Researcher: One phenylalanine stands out on the helical face of this target, a YfcL family protein from Motilimonas, with four side chains of our 93-residue minibinder gathered around it.

The target sequence is MHDFYHAIEQVIGDILDQGDDDELFASGYLSGHLSVALAKCEEQELEAKQDFISEMSKSLQQAYHAKELAPPDQALVEQMWLRLQSAGEQ

The starting binder is DEEVIEEVEEHYDEFAEEMEEYIEDYFGEEVDIEEGFDELIEQELFLFQGGSLFFFFIYRNENGDSYFFIFKFKKERDSWKLSRAFPRKLQLQ

Modeller: That is target Phe25, met by binder Phe68, Phe86, Arg88 and Leu90. The binder lays its sheet across the target's helices, including a patch at Gly28 and Gly32, and reaches a loop running from Lys67 to Ala70. Every structure and binding verdict here comes from computation, not experiment.

Researcher: Does swapping binder Phe68 to Trp do anything to binding?

Modeller: Yes, it is predicted to weaken it greatly. Both rings, on strand 3, rest on target Phe25, Gly28 and Tyr29, so the contacts alone don't explain the drop. The larger indole may fit poorly into the space over the glycine.

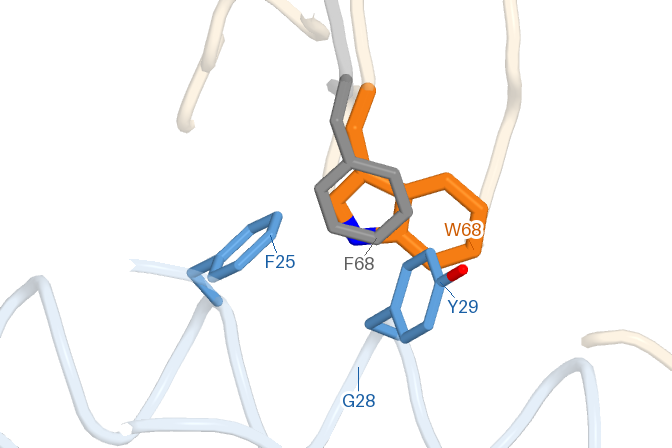
Phe68 to Trp beside target Phe25, Gly28 and Tyr29, with the old side chain gray, the new one orange and target residues blue. Throughout, dashed lines are the polar contacts of just the one model drawn; the text counts only contacts that most of the models share.

Researcher: I'm curious whether Gly50 to Lys with Gln91 to Asn holds the target more firmly than the starting design does.

Modeller: Yes, more firmly in the prediction, so this becomes the current lead. Both positions are in loops. Gly50 has no lasting partner, whereas Lys forms a salt bridge with target Asp14. Gln91 rests against target Ala70; the shorter Asn keeps that, adds Leu69, and hydrogen-bonds to the backbone of Lys67 and, through its own backbone, to that of Glu68. Either swap could supply the gain.

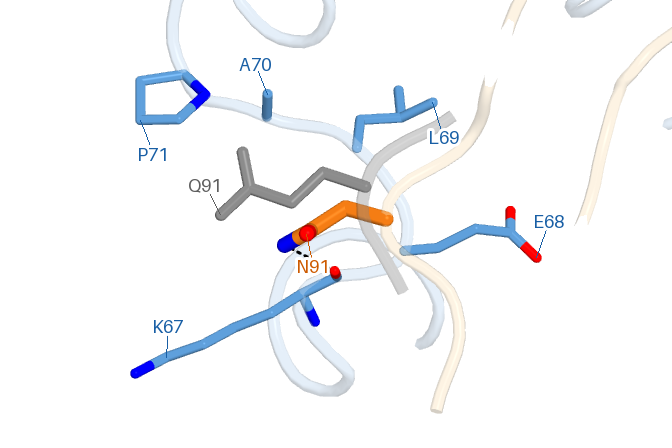
Gln91 to Asn beside the target stretch from Lys67 to Pro71.

Researcher: If Phe56 to Asn plus Arg84 to Asp were built, would it beat the current lead?

Modeller: Probably not; it is expected to fall short. On strand 2, Phe56 covers target Leu16, Gly28 and Ser31, while Asn offers only a hydrogen bond to Ser31. On strand 4, Asp84 gives up the arginine's salt bridge with target Asp21. Lost packing and lost charge pairing are both plausible causes.

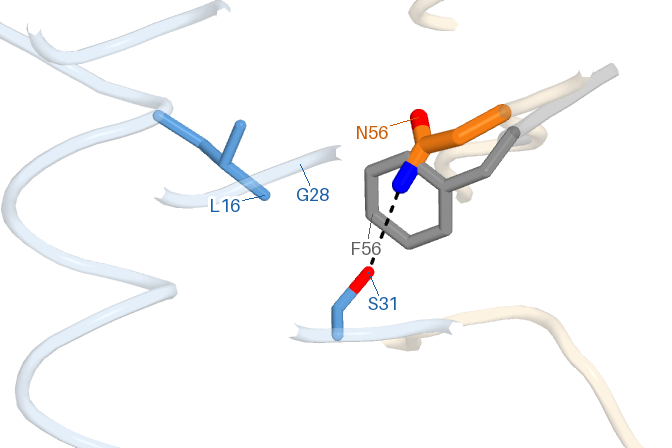
Phe56 to Asn near target Leu16, Gly28 and Ser31.

Researcher: Does Ile70 to Tyr affect binding?

Modeller: Yes, modelled binding weakens. This strand 3 position keeps target Leu24, and Tyr adds packing and a hydrogen bond to the backbone at Leu16. However, binder Phe68 loses target Tyr29, and Asn91 loses part of its hold on the target loop. The bulkier ring may displace its neighbours.

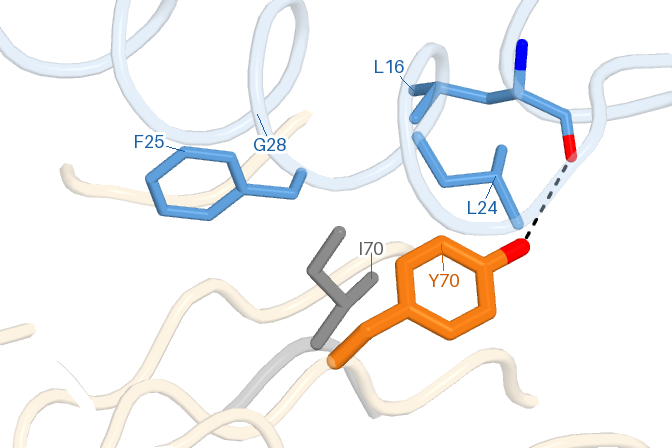
Ile70 to Tyr among target Leu16, Leu24, Phe25 and Gly28.

Researcher: Does Leu45 to Ala leave the target more firmly bound?

Modeller: No, less firmly, by prediction. Leu45 reaches from a loop onto target Gly32, which Ala only grazes. Glycine leaves the helix surface open, and a methyl group is probably too short to cover it.

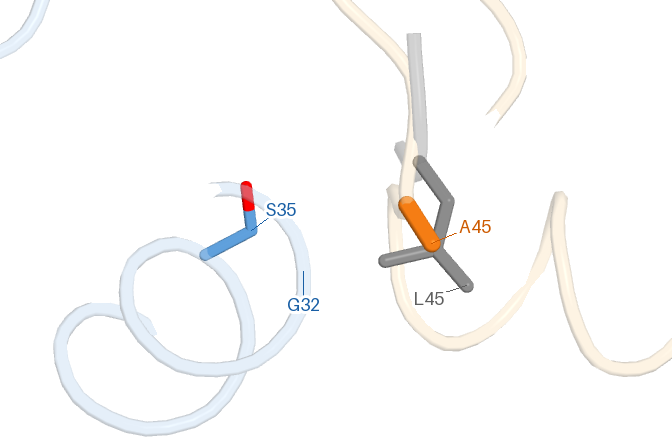
Leu45 to Ala near target Gly32 and Ser35.

Researcher: Would a Phe68 to Ser variant beat the current lead?

Modeller: Probably not; it is predicted to fall far short. The complex has no dependable modelled arrangement, so I can't describe new contacts. A small polar group presumably cannot replace the ring against target Phe25, Gly28 and Tyr29.

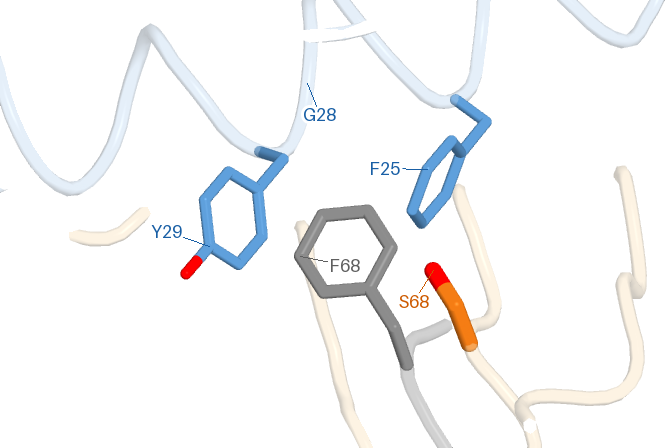
Phe68 to Ser, with target Phe25, Gly28 and Tyr29.

Researcher: What do Leu45 to Gln and Leu90 to Pro do together?

Modeller: They sharply weaken predicted binding. Gln45 still lies on target Gly32, but Pro90 gives up the leucine's contact with Phe25. Next door, binder Asn91 loses both hydrogen bonds to the target loop. Proline may distort the binder's tail, though the polar Gln could also contribute.

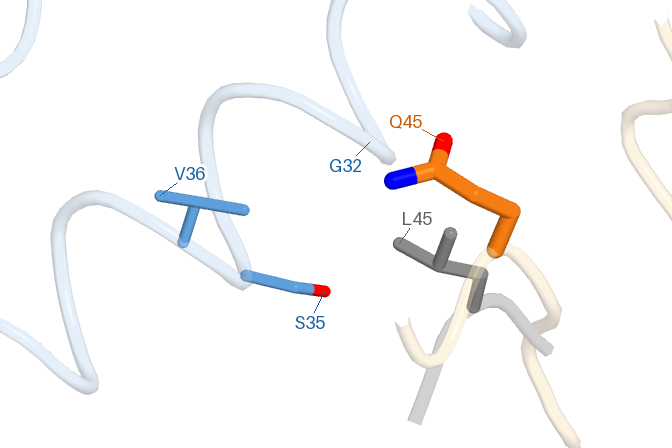
Leu45 to Gln near target Gly32, Ser35 and Val36.

Researcher: Is the hold any firmer with Leu47 to Tyr?

Modeller: No, it is computed to be looser. On strand 1, Leu47 touches target Glu9, and Tyr spreads to Ile12 and Leu16 as well. Yet binder Asn91 loses its bond to target Lys67. Perhaps accommodating the rigid ring shifts the binder.

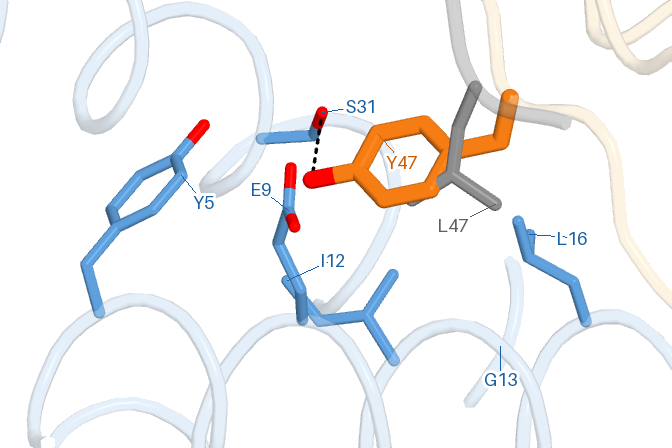
Leu47 to Tyr near target Glu9, Ile12 and Leu16.

Researcher: Would Leu47 to Met with Gln49 to Asp outdo the current lead?

Modeller: Probably not; they are predicted to be even, so the lead stays. Flexible Met reaches the same three target residues as Tyr. Further along strand 1, Asp49 stays on target Gly13 but lacks the glutamine's hydrogen bond to Asp14. Both swaps may be harmless, or their effects may cancel.

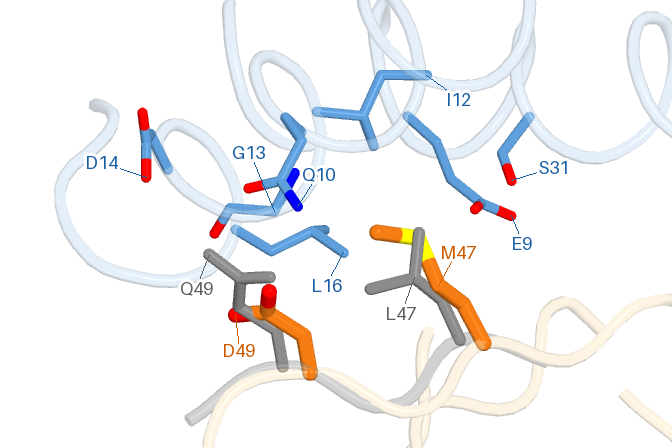
Leu47 to Met and Gln49 to Asp along target Glu9, Ile12, Gly13, Asp14 and Leu16.

Researcher: Does Leu45 to Phe make a difference?

Modeller: Yes, it weakens predicted binding. The ring extends from target Gly32 to Ser35 and Val36, while binder Asn91 loses its bond to target Lys67. With Ala also falling short, this position seems to suit a medium-sized hydrophobic side chain.

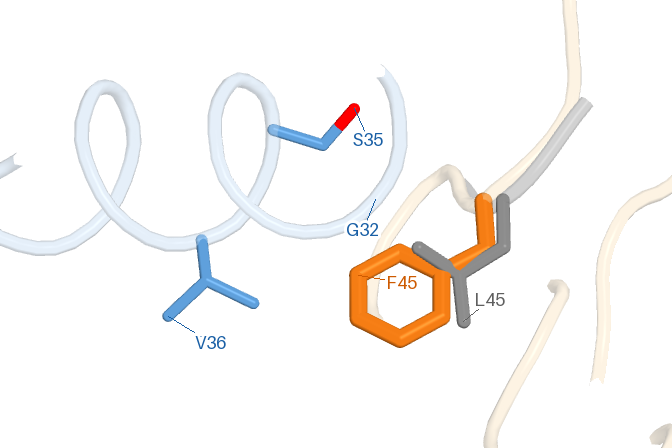
Leu45 to Phe beside target Gly32, Ser35 and Val36.

Researcher: I wonder whether this step, Arg88 to Tyr, gives a firmer hold.

Modeller: No, a less firm one in the model. From strand 4, Arg88 lies on target Phe25 and forms salt bridges with Asp22 and Asp73. Tyr keeps Phe25, touches Leu69, and hydrogen-bonds to Asp73 and the Ala70 backbone. Those neutral contacts apparently don't replace a positive charge between two acids. Binder Leu90 also leaves target Phe25.

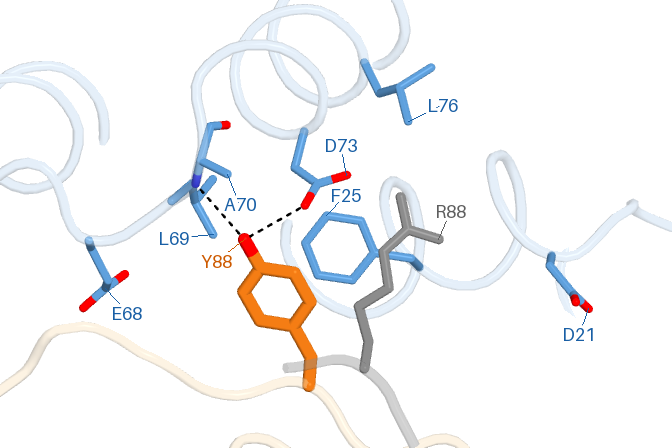
Arg88 to Tyr near target Phe25, Leu69, Ala70 and Asp73.

Researcher: Would Gln43 to Ala plus Arg88 to Lys beat the current lead?

Modeller: Probably not; the pair is expected to trail it. Gln43, on helix 2, only brushes target Ser35 and Val36, and Ala brushes just Ser35. Lys88 keeps target Phe25 and Asp73 but loses Asp22. Arginine's broad guanidinium group may be better at spanning both acids, though this step doesn't isolate that.

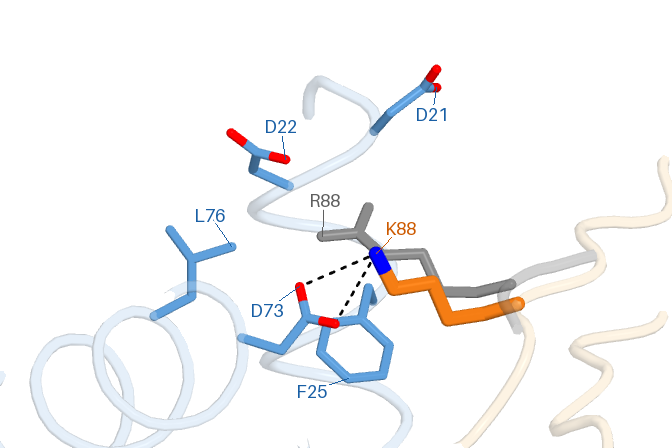
Arg88 to Lys near target Asp22, Phe25 and Asp73.

Researcher: Does Phe68 to Leu change binding?

Modeller: Yes, it is predicted to weaken it, though less than Trp or Ser. Leu keeps target Phe25 and Tyr29 but misses Gly28. Together, the three swaps suggest a space that matches a flat phenyl ring.

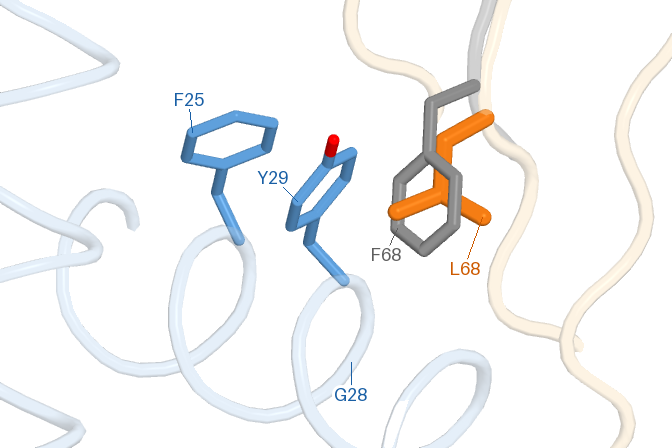
Phe68 to Leu beside target Phe25, Gly28 and Tyr29.

Researcher: Is the target held more firmly with Lys89 to Glu?

Modeller: No, the predicted hold is weaker. Either side chain, on strand 4, scarcely reaches target Asp73, yet binder Asn91 loses both hydrogen bonds and its contact with target Leu69. A negative charge near this acidic surface may unsettle the tail.

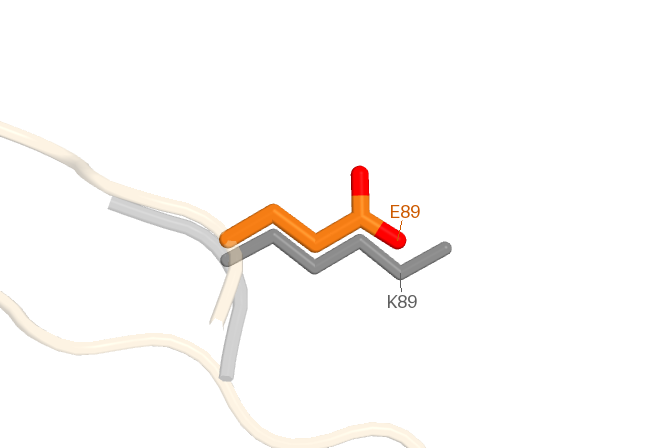
Lys89 to Glu, with no target residue close enough to be drawn.

Researcher: Built with Phe86 to Trp and Leu90 to Phe, would the binder beat the current lead?

Modeller: Probably not; it falls short in the model. Phe86, on strand 4, rests on target Asp21, Leu24 and Phe25. Trp adds a hydrogen bond to Asp21 but leaves Phe25, and Phe90 also leaves it, for target Glu68 and Leu69. Uncovering that ring may be the cost, though I can't apportion it between the swaps.

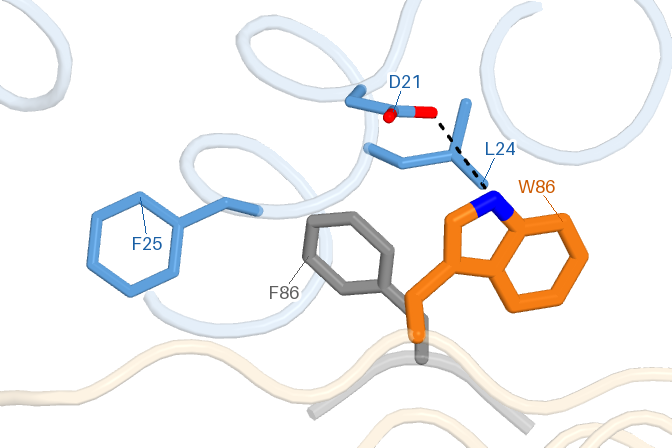
Phe86 to Trp near target Asp21, Leu24 and Phe25.

Researcher: Does Gln49 to His do anything to binding?

Modeller: Yes, it is predicted to strengthen it, and this becomes the current lead, with Lys50 and Asn91 retained. His keeps the contact with target Gly13 and the hydrogen bond to Asp14, and adds Gln10. Its flat ring probably covers more of the helix while still donating a hydrogen bond.

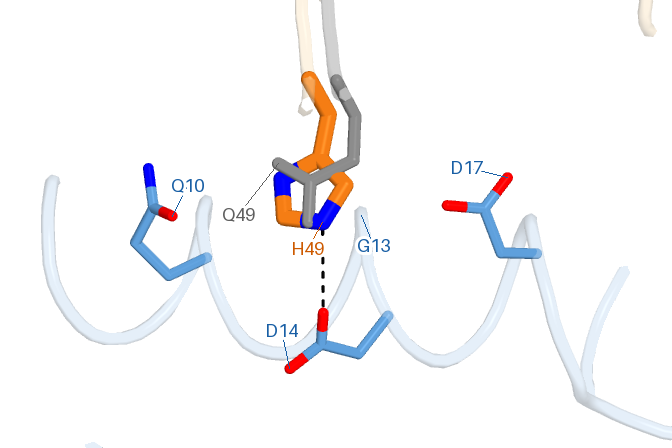
Gln49 to His beside target Gln10, Gly13 and Asp14.

Researcher: Do Glu44 to Pro and Phe86 to Ala make the hold firmer?

Modeller: No, far less firm, by prediction. The loop backbone at Glu44 hydrogen-bonds to target Ser35, a link lost with proline, which has no amide hydrogen and restricts the backbone. Ala86 abandons target Asp21 and Phe25 and only skims Leu24. Either loss could matter.

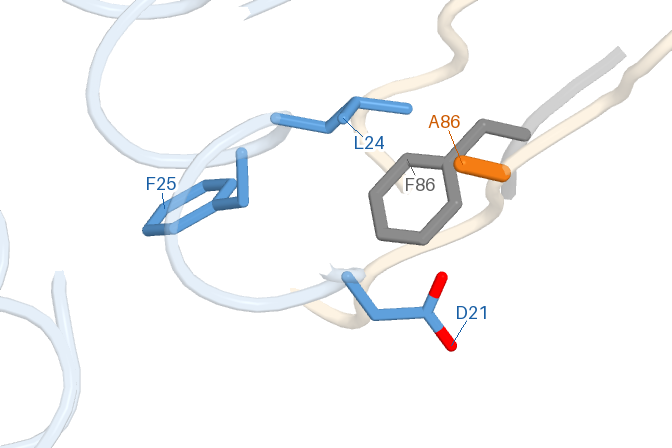
Phe86 to Ala near target Asp21, Leu24 and Phe25.

Researcher: Would Phe86 to Leu beat the current lead?

Modeller: Probably not; they are expected to be even, and Phe stays. Leu retains target Asp21, Leu24 and Phe25, so hydrophobic coverage here seems to matter more than aromaticity.

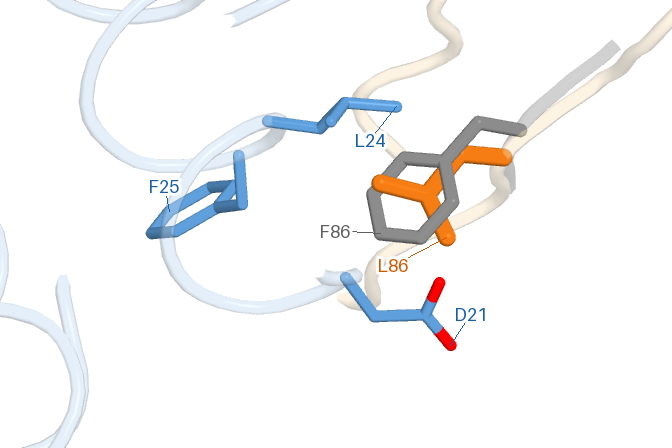
Phe86 to Leu beside target Asp21, Leu24 and Phe25.

Researcher: Does Phe54 to His alter binding?

Modeller: Not really; it is neutral in the prediction and isn't carried forward. Both rings sit on strand 2 against target Leu16, so this spot appears to tolerate a more polar one.

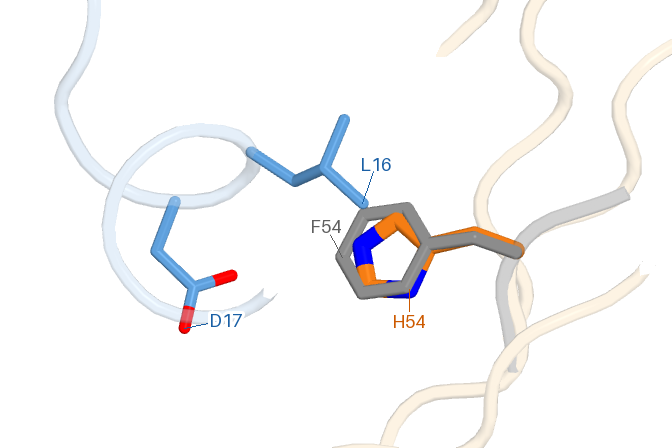
Phe54 to His near target Leu16 and Asp17.

Researcher: Which design comes out best overall?

Modeller: The one carrying Gln49 to His, Gly50 to Lys and Gln91 to Asn. It is predicted to bind far better than the start, with a confidently modelled interface.

Its sequence is DEEVIEEVEEHYDEFAEEMEEYIEDYFGEEVDIEEGFDELIEQELFLFHKGSLFFFFIYRNENGDSYFFIFKFKKERDSWKLSRAFPRKLNLQ

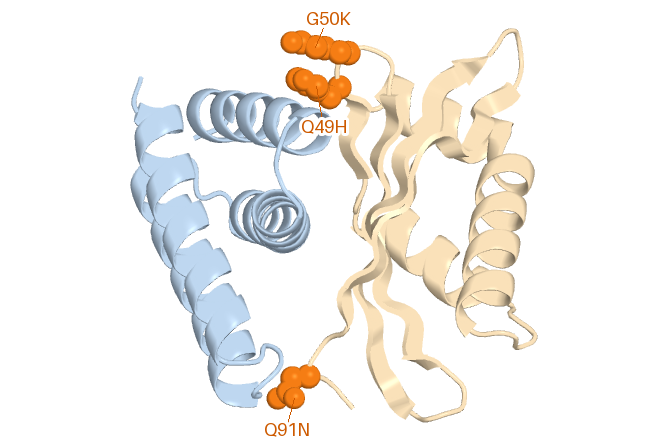
The final complex, with the target pale blue, the binder pale orange and side chains that differ from the start as orange spheres.

Researcher: So what does this target want from a binder?

Modeller: The predictions favor closely fitted hydrophobic side chains around target Phe25 and the glycine patch. Binder position 68 is the most clearly selective, wanting Phe. Leu suits 45, Ile suits 70, and either Phe or Leu serves at 86. Phe56 and Leu90 look worth keeping, though that evidence comes from paired swaps.

Around this core, they favor partners for the target's acids: binder Arg88 between Asp22 and Asp73, and His49 at Asp14. Binder Lys50 at Asp14 and Asn91 along the target loop's backbone help as a pair.

They disfavor larger rings at binder 45, 47, 68 and 70, tiny side chains at 45 and 68, and an acid at 89. Proline at 44 or 90 is suspect too. Extra contacts seem to count for little when they come at the expense of those already holding the interface together.